User: Which surface of the Collinsella endoribonuclease YbeY does this minibinder cover?

Target: MDVLISNEDELVVPISNEEIAAVVEEVLRADGVTRACRVSVSIVDADEIRGLNAAWRDIDTPTDVLSFECDDIDDDMIPADEPVELGDVILCPAVIEQQAPQFDTTFEEEFRLMLVHGACHLLGFDHIDPEEARAMEARELEILQELARKRGDDPNRVTIGPTTSHQEDASFC

Starting binder: QLPFPRAVQDLMRRALAEFLASGGKPLAPSPANPVKVYDSRDPGLQEWGVQVEREDDGRYRFTFVKLRER

Computed backbone of the complex, before any changes:
């Protein structure tokens, strides 16, 4: 497992690079991934993530996280001695910190959730429909609970948010 | 212009390799492994492929092609 972390502007983040790598590793472990993988995690400011969002999604606004999925984890055309290039998780700590109060989370809790969420996308999880969203949310919660357990925290106190779903704010359920 | 994410760089690298293997013939943008772009709260998915062409001056032009939106 190879987690490449970039924070060229030395932006303030609420967890260490060691913990960032450990979170990504837990996402892969929880999905049963045993193959060597590479994941890039990039910490960027609001202007940079806005530029990426505009260029690749046609949305000229900052956002909390973008995921660029590359190789399929199950692609058997990739030689066994080469790592699977899963892709990029691009995080904007300024946006994450600003939005955390809306979800009644701390900066640290929200950052950890966005990192887990982005990494799950690289494994093919999505939230286009309600059943997929519930499955993805269940996996995210399971991962965050295991990480809390490993820190010596109470896994039963972990929440994704105090009110509603983090992926969709749909009233159709 | 912002640096390309690593996934985009890998897409470009593979597309160039296919272009060269074809003897420099332009191929329809039909990548085996598109780059898929996600956001935390937008249920939409953007998929991108790339087409490679050789310029008259010997340089390569990469044209990113939106394959699908959902």
């Amino acid at each position: 497992m190879d987690v490449l972390i970039s924070n060229e502007d030395e932006l303030v983040v609420p967890i260490s690079n060691e913990e960032i790598a450990a979170v990504v590793e837990e996402v892969l472990r929880a999905d049963g991934v045993t193959r060597a993988c590479r994941v890039s995690v990039s910490i960027v400011d609001a202007d940079e993530i806005r530029g990426l969002n505009a260029a690749w999604r046609d949305i000229d606004t900052p956002t909390d996280v973008l995921s660029f999925e590359c190789d399929d984890i199950d692609d058997d055309m990739i030689p066994a001695d080469e790592p699977v290039e899963l892709g990029d998780v691009i995080l904007c700590p300024a946006v994450i910190e600003q939005q955390a109060p809306q979800f009644d989370t701390t900066f640290e809790e929200e950052f950890r959730l966005m990192l887990v969420h982005g990494a799950c996308h690289l494994l093919g999880f999505d939230h286009i429909d309600p059943e997929e969203a519930r499955a993805m949310e269940a996996r995210e919660l399971e991962i965050l609970q295991e990480l809390a357990r490993k820190r010596g925290d109470d896994p039963n106190r972990v929440t994704i948010g105090p009110t509603t779903s983090h992926q969709e704010d749909a009233s159709f359920c | 212009q912002l640096p390309f994410p690593r996934a985009v760089q890998d897409l470009m690298r593979r597309a160039l390799a296919e272009f060269l293997a074809s003897g420099g013939k332009p191929l329809a943008p039909s990548p085996a492994n598109p780059v898929k772009v996600y956001d935390s709260r937008d249920p939409g998915l953007q998929e991108w492929g790339v087409q490679v062409e050789r310029e008259d001056d010997g340089r390569y032009r990469f044209t990113f092609v939106k394959l699908r939106e959902r």

Expert: It covers a hydrophobic patch around the target's Trp56 and Phe68, the strand edge from Ser67 to Glu69, and a polar area including Arg57 and Asp64. All structures and outcomes here are computed predictions, untested by experiment.

User: Binder Asp39 forms a salt bridge with target Arg57 and a hydrogen bond with Thr63. Is D39M predicted to strengthen or weaken binding?

Expert: It is predicted to weaken it greatly, and the variant cannot be placed reliably. Methionine probably fails to replace those polar links.

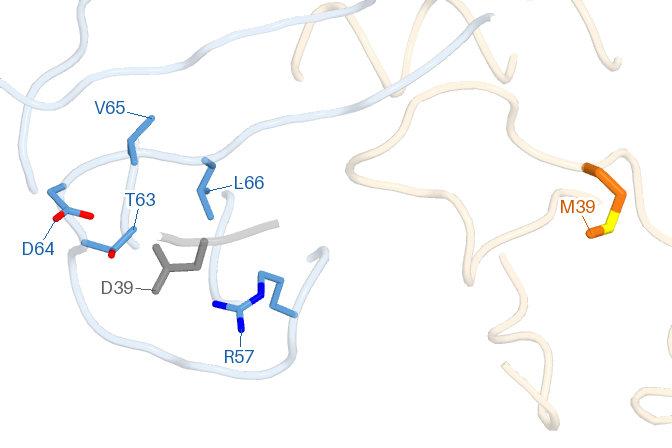
D39M overlaid on the earlier pose, with the old side chain gray, the new one orange, and target residues including Arg57, Thr63 and Asp64 blue. In every panel, a dashed line is a polar contact in that particular model; the text follows the consensus of the predictions, so the two can differ.

User: Binder Gln46 grazes target Trp56. What does Q46T do to the strength of the complex?

Expert: It strengthens it in the prediction, making this variant the baseline. Thr46 only brushes target Trp56 and Arg57, but binder Arg41, Pro43 and Gly44 gain contacts while Leu2 and Ser40 lose some. Threonine suits strands and may help position the preceding loop.

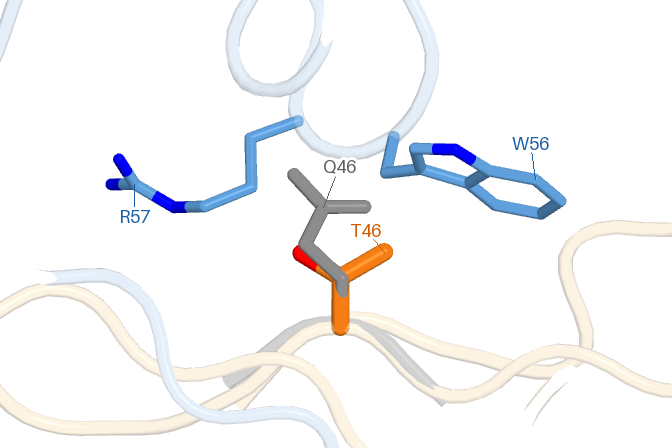
Q46T with target Trp56 and Arg57.

User: Binder Phe4 rests against target Trp56. True or false: relative to the baseline, F4W would favor binding.

Expert: False; predicted binding is essentially unaffected. Trp4 finds no lasting contact, suggesting that this aromatic pairing contributes little.

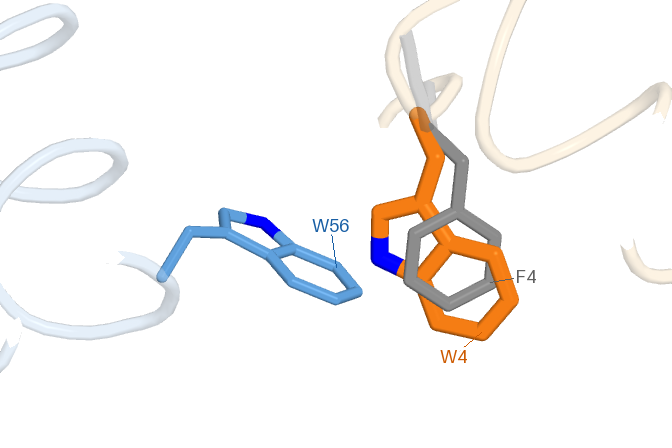
F4W with target Trp56.

User: Binder Asp10 lies against target Cys70. Assume D10T is introduced. Is binding predicted to drop?

Expert: No, it's predicted to rise, and D10T joins Q46T in the baseline. Thr10 still meets Cys70 from the binder's helix. Removing a negative charge near target Glu85 may be what helps.

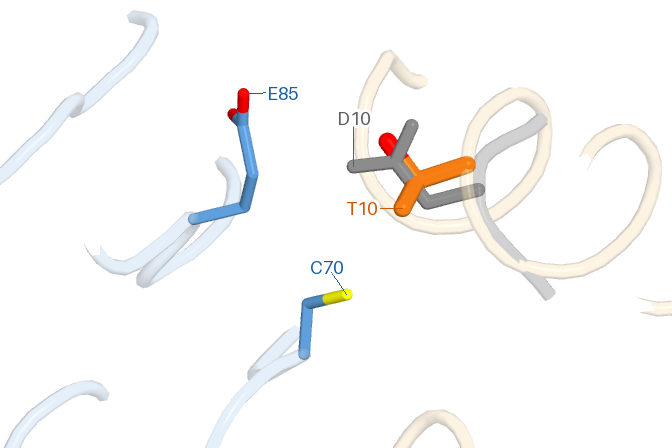
D10T with target Cys70 and Glu85.

User: Binder Pro5 nestles among target Leu52, Phe68, Asp88 and Ile90. Is it correct to say that P5E outperforms the baseline?

Expert: No, its predicted binding is far weaker. Glu5 retains only a glancing contact with Asp88. A carboxylate probably suits neither that acidic neighbor nor the hydrophobic ones.

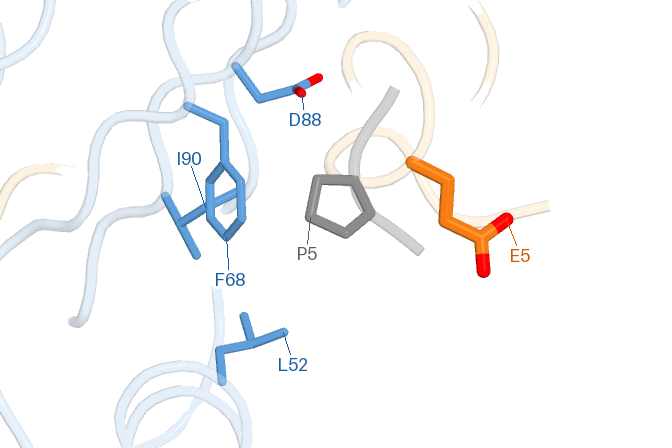
P5E with target Leu52, Phe68, Asp88 and Ile90.

User: Binder Val37 presses against target Trp56, Arg57 and Phe68. Should V37T strengthen or weaken binding?

Expert: It is predicted to weaken it sharply. Thr37 holds no stable contact, and binder Asp39 loses its salt bridge. Although the shapes are similar, a hydroxyl replacing a methyl is likely costly in this nonpolar patch.

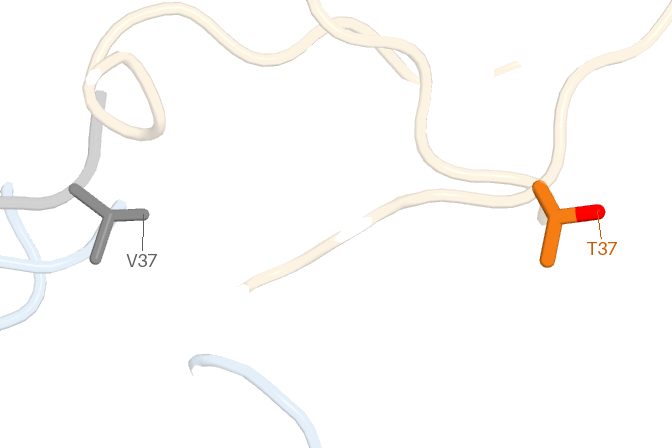
V37T, with the earlier binder overlaid on the new pose.

User: Binder Leu2 touches target Glu48 and Gly51. What does L2V do to the complex?

Expert: Nothing notable to its predicted strength. Val2 has no consistent partner, so these contacts near the binder's end seem dispensable.

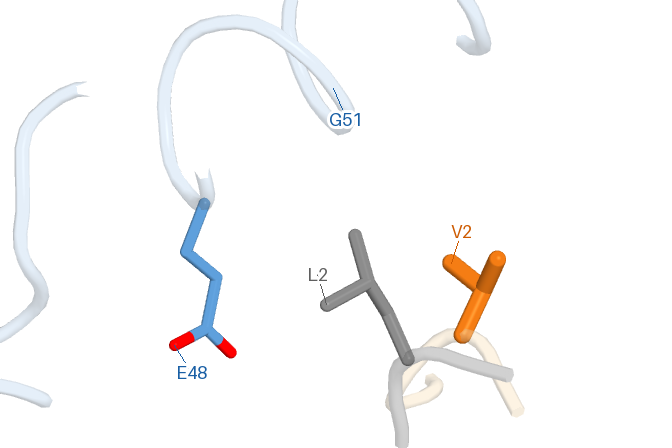
L2V with target Glu48 and Gly51.

User: Binder Pro34 skims target Glu69 and Cys70. True or false: P34F would favor binding.

Expert: False; it is predicted to disfavor it. Phe34 makes the same faint contacts, while binder Phe4 leaves target Trp56 and binder Arg6 gains a hydrogen bond to target Ser40. The ring may burden the loop without adding useful packing.

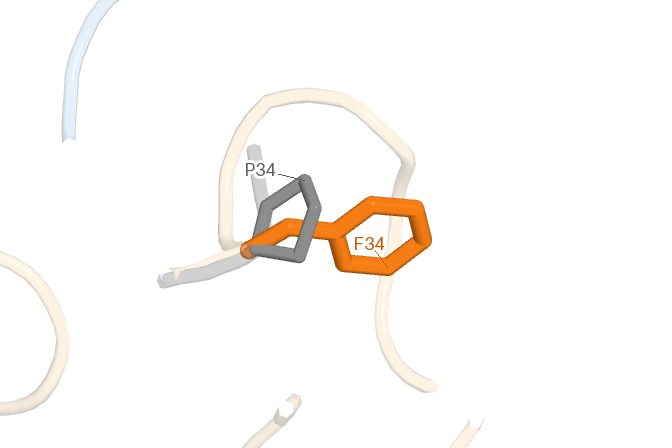
P34F in close-up.

User: Binder Asp42 forms a salt bridge with target Arg57. With D42W, is binding predicted to drop?

Expert: Yes, it's predicted to drop steeply, and no dependable bound arrangement emerges. Lost charge pairing, added bulk or both could be responsible.

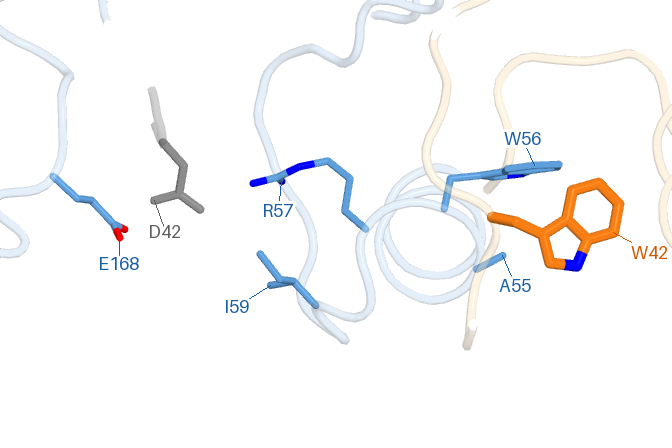
D42W overlaid on the earlier pose, with target residues including Trp56, Arg57 and Ile59.

User: Binder Ser40 hydrogen-bonds to target Asp64. Is it correct that S40N outperforms the baseline?

Expert: No, it is predicted to underperform badly, and its placement is uncertain. This loop site may need a small hydroxyl group whose geometry the larger amide cannot match.

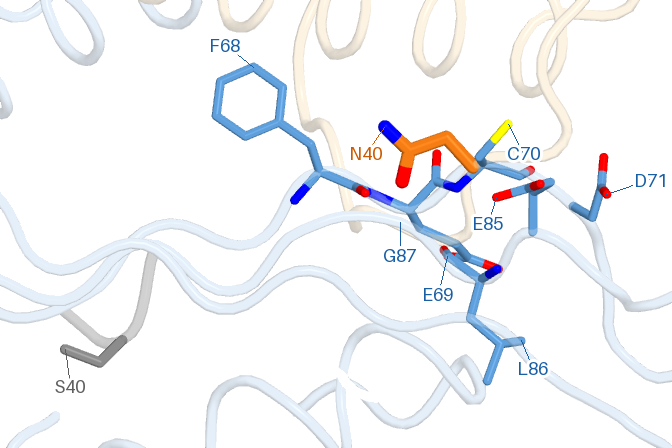
S40N overlaid on the earlier pose, with target residues including Phe68, Glu69 and Cys70.

User: Binder Phe64 leans on target Trp56. Is F64T expected to strengthen or weaken binding?

Expert: It is expected to weaken it greatly. Thr64 makes no sustained contact, probably because it is too short to reach Trp56 from its strand.

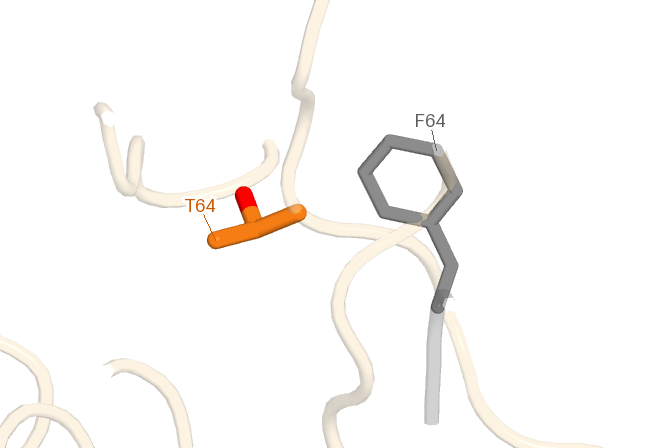
F64T, with the earlier binder overlaid on the new pose.

User: Binder Pro34 still lightly touches target Glu69 and Cys70. What does P34S do to the strength of the complex?

Expert: It strengthens it greatly in the prediction, so P34S joins Q46T and D10T in the baseline. Ser34 touches the same residues just as lightly, so contacts don't explain the gain. A small polar residue may relax the loop without phenylalanine's bulk.

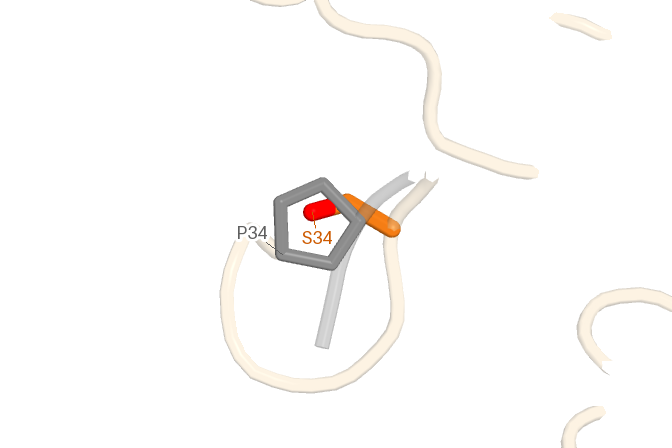
P34S in close-up.

User: Binder Pro43 sits against target His127 and Ile128. True or false: P43H would favor binding.

Expert: False; modelled binding is about unchanged. His43 instead meets target His166 and hydrogen-bonds to the backbone of Ser165. Neighboring binder residues also trade partners, so gains and losses may cancel.

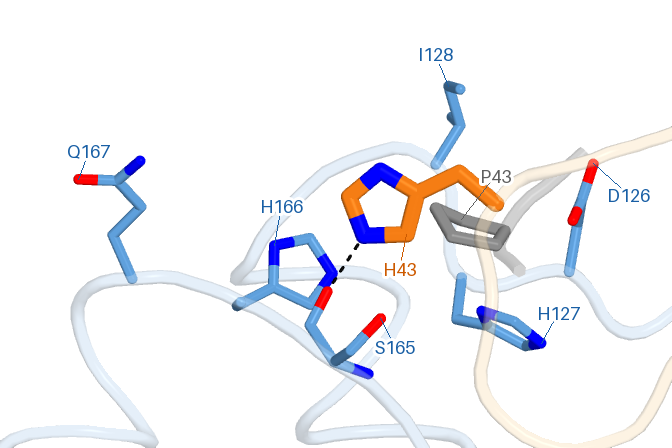
P43H with target residues including His127, Ile128, Ser165 and His166.

User: Binder Arg41 makes a salt bridge with target Asp64 and a hydrogen bond with Gln99. Assuming R41M, is binding predicted to drop?

Expert: No, it's predicted to stay level. Met41 loses both links but rests against Asp64. Those polar bonds may barely repay the cost of shedding water.

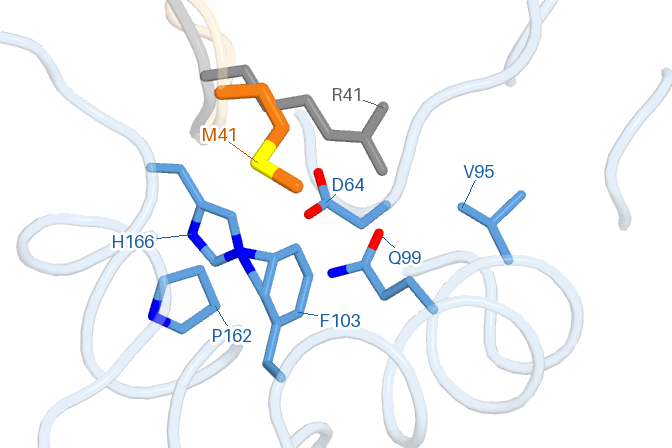
R41M with target residues including Asp64, Gln99 and Phe103.

User: In the current baseline, binder Phe4 has no persistent target contact. Is it correct that F4H binds better?

Expert: No, predicted performance is on par. His4 only grazes target Trp56, again suggesting a peripheral position.

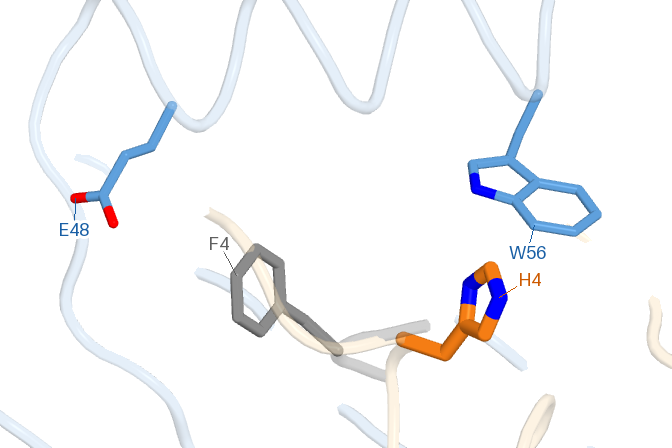
F4H with target Glu48 and Trp56.

User: Binder Lys36 lies along target Glu69, and their backbones share a hydrogen bond. Is K36T predicted to strengthen or weaken binding?

Expert: Neither; predicted binding stays about the same. Thr36 gives up the packing but keeps the backbone bond, which is probably the part that matters.

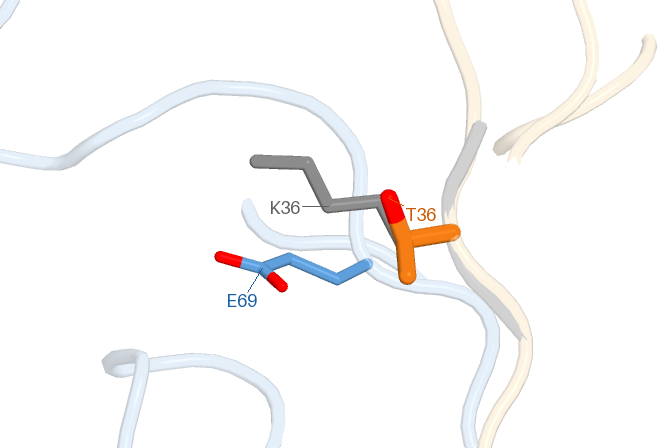
K36T with target Glu69.

User: Binder Val35 is tucked against target Phe68. What does V35K do to the complex?

Expert: It is predicted to weaken it severely, leaving no reliable binding geometry. Lysine likely brings a charge where a compact hydrophobic group is needed.

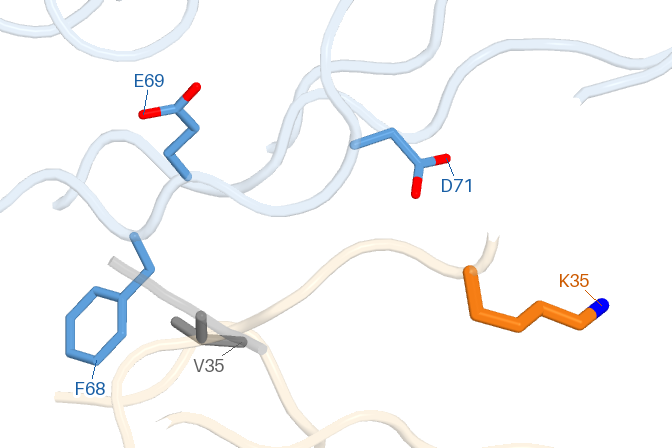
V35K overlaid on the earlier pose, with target Phe68, Glu69 and Asp71.

User: Which variant ranks best overall?

Expert: D10T/P34S/Q46T, which has a confidently modelled interface and is predicted to bind far better than the start.

Its sequence: QLPFPRAVQTLMRRALAEFLASGGKPLAPSPANSVKVYDSRDPGLTEWGVQVEREDDGRYRFTFVKLRER

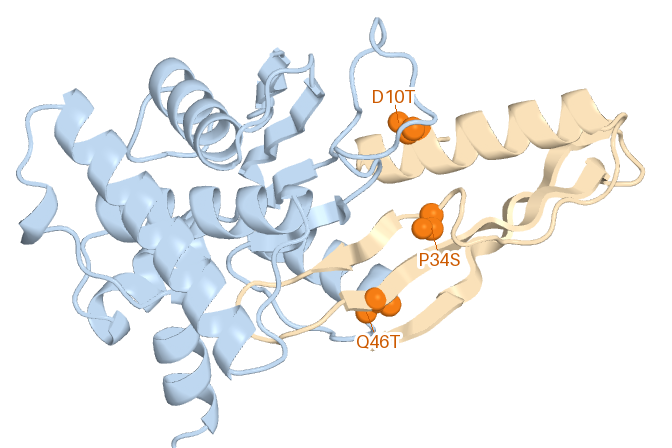
The whole final complex, with the target pale blue, the binder pale orange and the D10T/P34S/Q46T side chains as orange spheres.

User: What does this target want from a binder?

Expert: The predictions favor hydrophobic cover for target Trp56 and Phe68, supplied by the binder's compact Pro5, Val35 and Val37 and aromatic Phe64. They also favor short polar side chains in the binder's loop: Asp39 and Asp42 facing target Arg57, and Ser40 facing target Asp64. Binder positions 36 and 38 pair with the target's strand edge through their backbones.

At the margins, the predictions favor threonine at binder positions 10 and 46 and serine at 34, while positions 2, 4, 36, 41 and 43 tolerate the substitutions tried. They disfavor polar or charged groups in the hydrophobic patch, replacing either aspartate that pairs with Arg57, and extra bulk at binder positions 34 and 40.